# A nanobody interface on a Flavobacterium sorting domain

The target is a T9SS type A sorting domain-containing protein from Flavobacterium sp., possibly represented here by a single domain.

Target sequence: PNEPSFGPYSKACTIKTPMQARAIASDVQLEVVNVFEALAYPNPFAENFKLDVKTNSEASIQVRVYDMIGKLVEDKMINASDIQNFELGNQYPSGVYNVIVSQESNTKTLRVIKR

The site comprises a loop, Met68 to Leu72, and strand residues including Arg64, Tyr66, Asp75, Asn98, Ile100 and Arg111. The binder is a 119-residue nanobody, numbered sequentially like the target rather than by an antibody scheme.

Starting design: EVQLLESGGGLVQPGGSLRLSCAASGRTLSKLVMAWFRQAPGKERELVSEILDDGSTNYADSVKGRFTISRDNSKNTLYLQMNSLKPEDTAVYYCNALYLDGYKVLEYWGQGTLVTVSS

The predicted pose of the binder on its target:
């Protein structure tokens, strides 16, 4: 006796698109227990801004500030214990700035706006 | 990923000249802000010169008139022509590149090349 047979089920073809590689990004290493975070405040700022840096290192912190076309406008090495009191930006022209905060091998980039 | 490789350092007498080169690989350099920094023994690293993506240049006062930064985009190479060298120019010279892409900033450093100015 002939019974109708079902063909094989069609398998959904999932095309996995590779995540776009960031061709200019640095290699990322996962460092468990490494805490390095930074925020700038106030942002925007009228007179100056400060950095709130969370870190488990006592090494000095380097702060480099670039204007929007990449000119270096400030480059300071600051003790970790002094960073919360250090003021930046007082004599900057109004505009957008990129702030690179570095400690040892850790780096954080922030964007701030001078009014 | 961009990689930067400096060359051209060495020992030179006061008054002499050297040209440093920084070859980049990985991406076209035309959208990068590039710079030379230096660090003498026992001193903090300082900016020597920078060249912005529009071609404008800036120099530290201590090197103005003696050093010339330039970039050859067809060779993906940054140069620093150093003339009238003085002993105080002795340092490790580092190539630096900064990529500014709207909402992200990426920074790259070379390994450094030693320049010694000595009698």
């Amino acid at each position: 006796p002939n019974e109708p047979s079902f063909g094989p089920y069609s398998k959904a073809c999932t095309i996995k698109t590779p995540m776009q590689a960031r061709a200019i990004a640095s290699d990322v290493q996962l460092e468990v227990v490494n805490v390095f975070e930074a925020l700038a405040y106030p942002n925007p700022f009228a007179e100056n801004f400060k950095l709130d840096v969370k870190t488990n290192s006592e090494a000095s912190i380097q702060v480099r500030v670039y204007d929007m076309i990449g000119k270096l406008v400030e480059d300071k090495m600051i003790n970790a214990s002094d960073i919360q009191n250090f003021e930046l930006g007082n004599q900057y022209p109004s505009g957008v700035y990129n702030v690179i905060v570095s400690q040892e091998s850790n780096t954080k980039t922030l964007r701030v706006i001078k009014r | 990923e961009v990689q930067l490789l400096e060359s051209g350092g060495g020992l030179v007498q006061p008054g002499g000249s050297l040209r440093l080169s920084c070859a980049a690989s990985g991406r076209t350099l035309s959208k990068l802000v590039m710079a030379w920094f230096r660090q003498a023994p026992g001193k903090e690293r300082e900016l020597v010169s920078e060249i912005l993506d529009d071609g404008s240049t800036n120099y530290a006062d201590s090197v103005k008139g003696r050093f010339t930064i330039s970039r050859d985009n067809s060779k993906n190479t940054l140069y620093l022509q150093m003339n009238s060298l003085k002993p105080e120019d002795t340092a490790v010279y580092y190539c630096n590149a900064l990529y500014l892409d709207g909402y992200k900033v990426l920074e790259y450093w070379g390994q450094g090349t030693l320049v010694t100015v000595s009698s």

All structures and binding effects are computed, so they are plausible estimates rather than measurements. Each variant is made from, and compared with, the running best.

## The initial CDR contacts

R27W + L52F is predicted to bind far worse. The binder's Arg27 has no steady contact, whereas its Leu52 lies against the target's Ile69 and Lys71. The variant cannot be docked reliably. A rigid ring at 52 may crowd the loop, but the two changes are not separated.

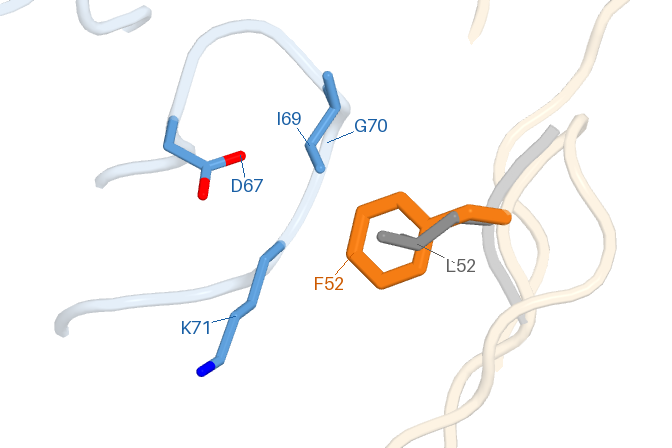
L52F, overlaid on the earlier pose, beside target Ile69 and Lys71; in close-ups, old side chains are gray, new ones orange and target residues blue. The close-ups each come from a single predicted structure, whose polar contacts are dashed; the text follows the consensus of the predictions, so the two can differ.

With E107D, computed binding goes down sharply. Glu107 in CDR3 forms a salt bridge with the target's Arg64, and with aspartate no dependable pose emerges. The charge is kept, so the shorter reach may be the difficulty in this background.

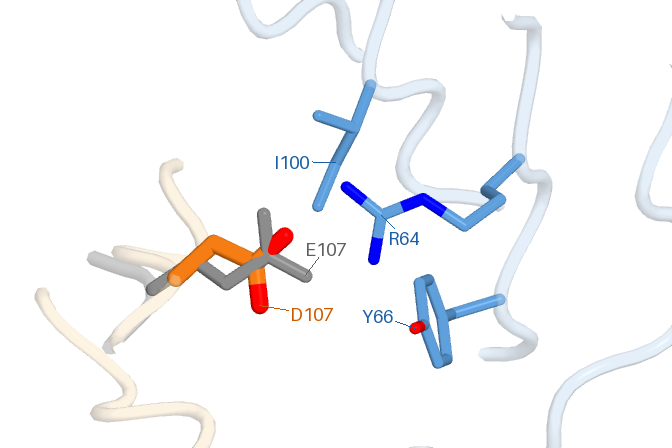
E107D, overlaid on the earlier pose, with target Arg64, Tyr66 and Ile100.

V105I is inferior by the score. The binder's Val105 rests on the target's Asn98 and Thr109, and adding one methylene leaves the placement uncertain. The contacts do not explain why.

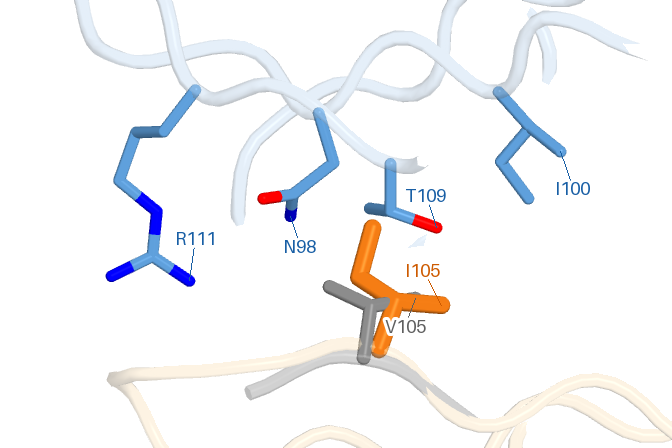
V105I, overlaid on the earlier pose, near target Asn98 and Thr109.

L100K is predicted to destabilize the complex severely. The binder's Leu100 makes a nonpolar contact with the target's Ile69, and the lysine variant has no convincing pose. A charged group may be costly to accommodate there.

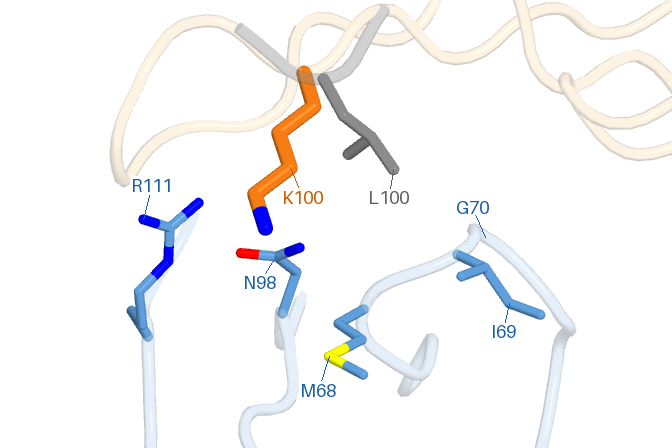
L100K, overlaid on the earlier pose, with target Met68, Ile69 and Arg111.

K31L + L32I + Y99F is predicted to be very harmful. None of these binder residues steadily touches the target, yet the docking becomes unreliable. An effect on CDR shape is possible, though unproven.

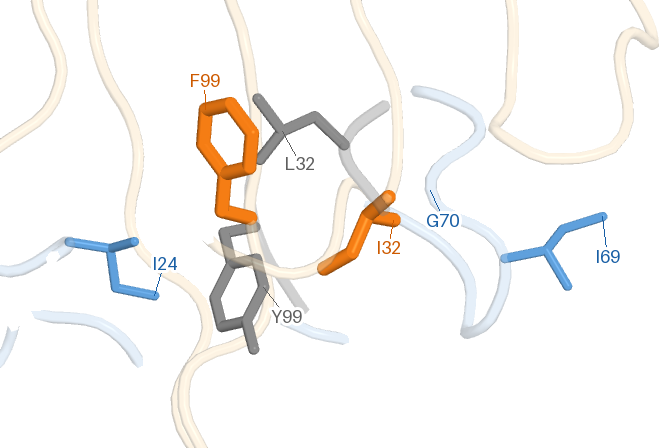
L32I + Y99F, overlaid on the earlier pose, with target Ile69 and Gly70.

## The target loop and adjoining strands

D53Y is predicted to be helpful and becomes the running best. Asp53 in CDR2 has no stable partner, while tyrosine lies against the target's Ile69. An aromatic ring probably suits this hydrophobic side chain better than a carboxylate, which favors water.

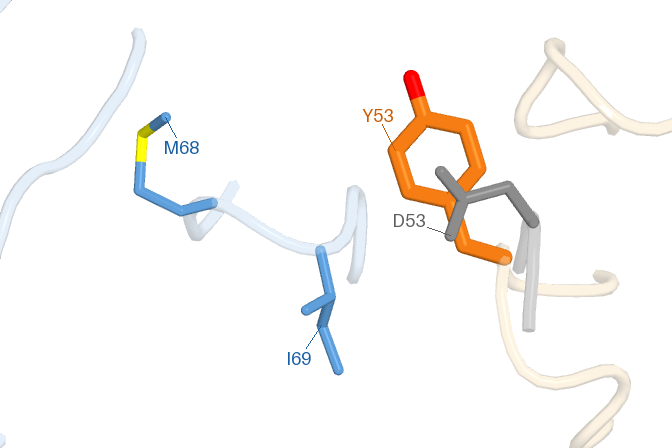
D53Y beside target Met68 and Ile69.

N58H + L100K + G102D is predicted to bind worse. The binder's Asn58 grazes the target's Lys71, a touch that histidine does not sustain. Its Leu100 now only brushes the target's Met68 and Asn98, whereas Lys100 leans on Met68 and hydrogen-bonds to its backbone. Binder residue 102 stays marginal to the target's Arg111 even with a complementary charge. Elsewhere, the binder's Glu107 gains packing on Arg64 and a hydrogen bond to Tyr66, while its Glu44 leaves the target's Met77. New hydrogen bonds thus need not yield a better design.

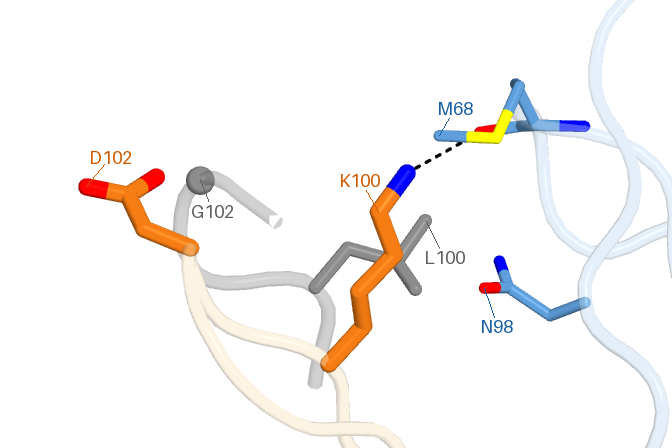
L100K + G102D with target Met68 and Asn98.

Y53L + L98M + E107H is far inferior by the score and yields no trustworthy pose. It alters the binder's ring on Ile69, its leucine on Tyr66, and the glutamate that pairs with Arg64 and touches the target's Ile100. Mostly neutral histidine is a poor partner for arginine, but any of these changes could contribute.

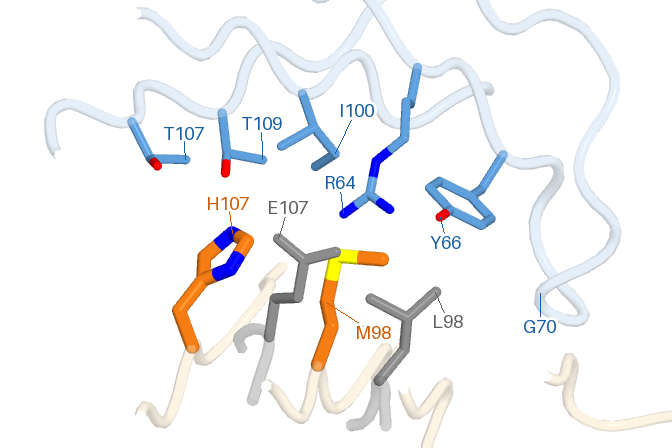
L98M + E107H with target Arg64, Tyr66 and Ile100.

Computed binding goes up with L32F + L52I + V105I, which is carried forward. Binder residue 32 still has no steady contact. Ile52 keeps the leucine's contacts with the target's Ile69 and Lys71 and adds Gly70, while Ile105 stays on Asn98 and Thr109. The binder's Tyr53 also gains Gly70 and its Leu100 settles on Asn98, although Glu107 leaves the target's Ile100. A closer fit around the loop is a plausible cause, but no change is isolated. V105I, unfavorable in the starting design, is at least tolerated here.

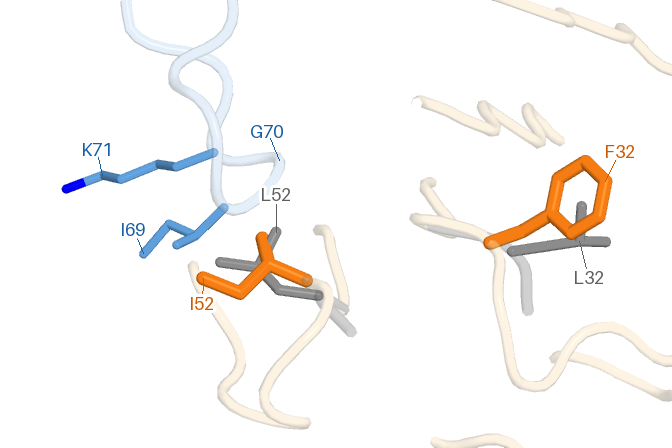
L52I + L32F, with the old binder overlaid on the new pose, near target Ile69, Gly70 and Lys71.

## The CDR2 and CDR3 faces

E50W + L100Q + L106H is predicted to bind much worse, without a reliable placement. The binder's Glu50 lies along the target's Lys71 and hydrogen-bonds to the Leu72 backbone, a role that bulky tryptophan is unlikely to reproduce. Its Leu100, now on Tyr66 and Asn98, becomes polar, while Leu106 has no steady contact to lose. Their shares in the decline are unknown.

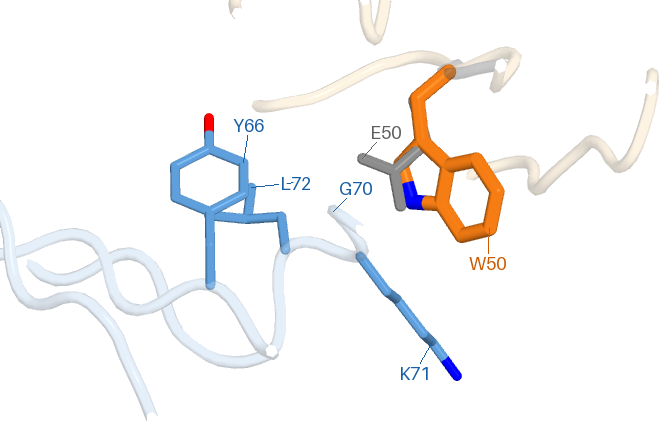
E50W, overlaid on the earlier pose, with target Lys71 and Leu72.

I52W + Y53D + I105V is predicted to destabilize the complex greatly, and its pose is unresolved. The binder's Tyr53 by now covers Ile69 and Gly70 and shares a main-chain hydrogen bond with Ile69. The variant removes that ring, trims the side chain resting on Asn98 and Thr109, and places tryptophan against the target loop. Since binder positions 53 and 105 merely return to their starting residues, crowding by Trp52 is a reasonable suspicion.

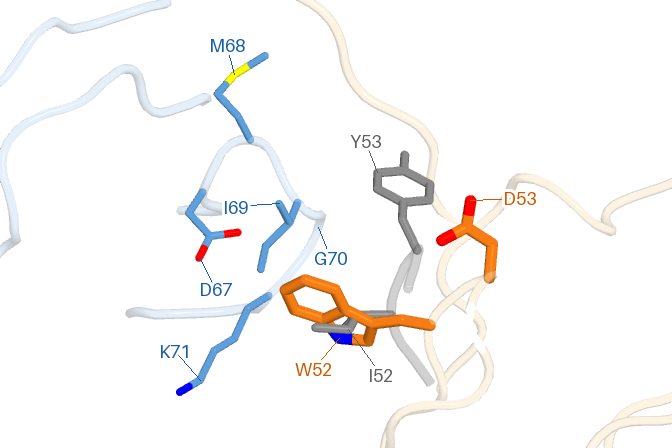
I52W + Y53D, overlaid on the earlier pose, beside target Ile69, Gly70 and Lys71.

E107D, made on the present running best, is predicted to be harmless, but offers no clear gain and is not kept. Aspartate preserves the salt bridge to the target's Arg64 as the pose shifts, and framework Arg45 gains one with the target's Asp75. The contrast with the starting design suggests that the reach needed at 107 depends on how the rest of the binder sits.

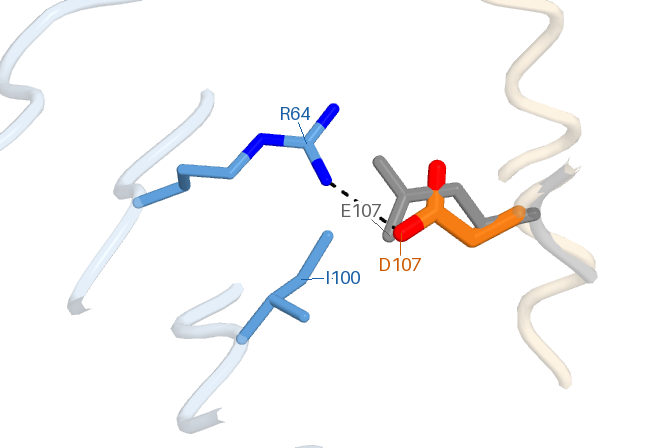
E107D, with the old binder overlaid on the new pose, near target Arg64 and Ile100.

S30D + E107D is superior by the score and becomes the running best. The pose again shifts, with binder Asp107 paired to Arg64 and binder Arg45 to Asp75. The binder's Asn96 gains a hydrogen bond to Arg64, while its Gly102 loses a backbone hydrogen bond to Arg111. Comparison with E107D alone points to S30D as the difference, but neither serine nor aspartate at 30 steadily touches the target, so any effect is presumably indirect.

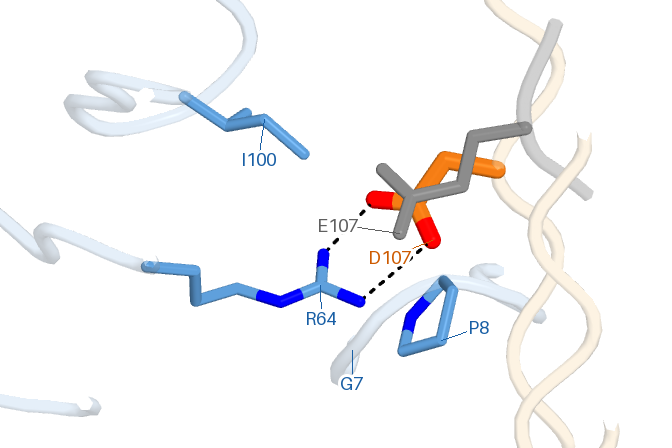
E107D with target Arg64 and Ile100.

I52H is predicted to be very harmful. The binder's Ile52 spans the target's Ile69, Gly70 and Lys71, and histidine alone is enough to unsettle the docking. Together with the phenylalanine and tryptophan variants, this suggests that the loop favors an aliphatic side chain over a ring here.

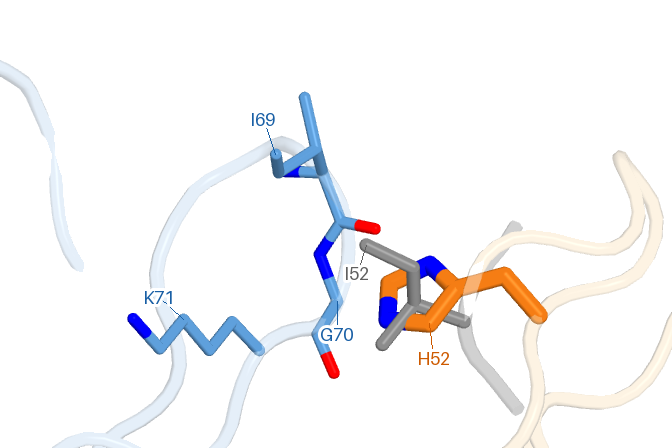
I52H, overlaid on the earlier pose, beside target Ile69, Gly70 and Lys71.

For N58Q + L100S + D107A, computed binding goes down steeply and no credible pose remains. The binder's Asn58 only skims Lys71, but serine shrinks the side chain lying on Asn98, and alanine cannot pair with Arg64. The latter two losses seem the likelier causes.

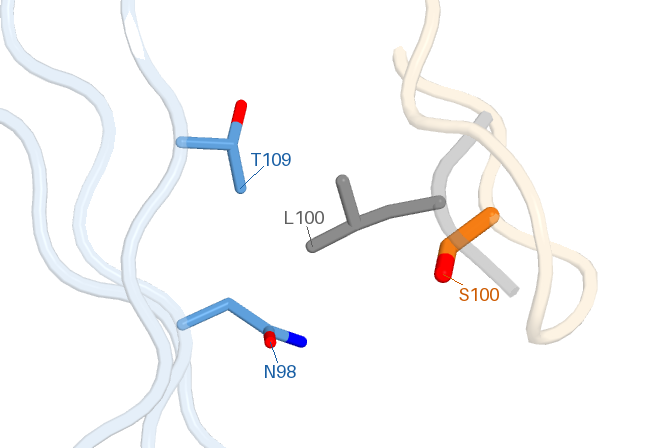
L100S, overlaid on the earlier pose, with target Asn98 and Thr109.

Y53I + I105S + D107G is predicted to bind far worse, again with uncertain placement. It removes the binder's ring on Ile69 and Gly70, its hydrophobic contact from 105, now with the target's Ile100, and its acid facing Arg64. Their individual costs cannot be distinguished.

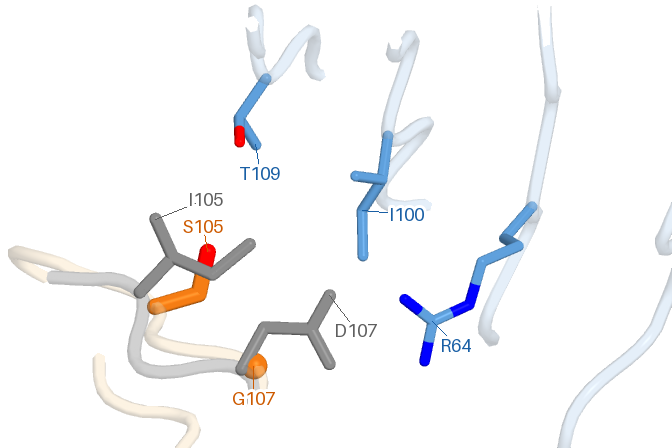
I105S + D107G, overlaid on the earlier pose, with target Arg64 and Ile100.

## The assembled interface

The overall best design carries S30D + L32F + L52I + D53Y + V105I + E107D. It is predicted to bind far better than the start, although its modelled interface is only moderately certain.

Final design: EVQLLESGGGLVQPGGSLRLSCAASGRTLDKFVMAWFRQAPGKERELVSEIIYDGSTNYADSVKGRFTISRDNSKNTLYLQMNSLKPEDTAVYYCNALYLDGYKILDYWGQGTLVTVSS

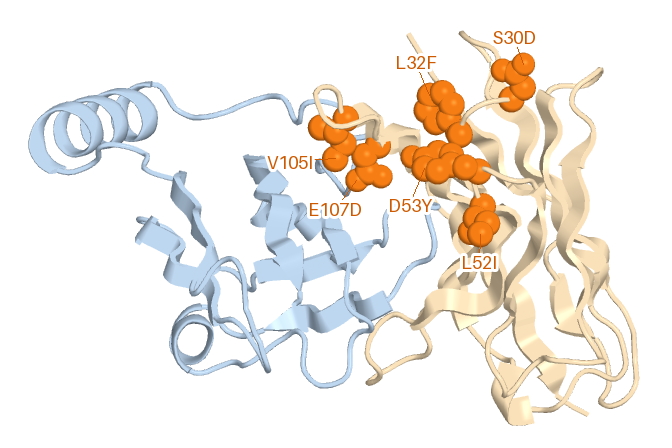
The final complex, with the target pale blue, the binder pale orange and side chains differing from the start as orange spheres.

At the target loop, the predictions favor an aliphatic residue at binder position 52 and tyrosine at 53, both covering Ile69 and Gly70. The binder's Glu50 hydrogen-bonds to the Leu72 backbone, while its Val33 meets Gly70 and its Phe37 and Leu47 meet Leu72. None of these four is tested in isolation.

On the strands, the predictions favor nonpolar CDR3 side chains: Leu98 on the target's Tyr66 and Ile100, Leu100 on its Asn98, and Ile105 on its Ile100. The target's Arg64 is best met by an acid at binder position 107, with a length suited to the pose, supported by the binder's Asn96 and Trp109. Framework Arg45 pairs with the target's Asp75, though it also lies near the like-charged Arg64.

The predictions argue against rings at binder position 52, polar or charged residues at 100, and loss of the acid at 107, although much of this evidence comes from combined changes. Conservative substitutions and positions outside the interface should not be assumed neutral.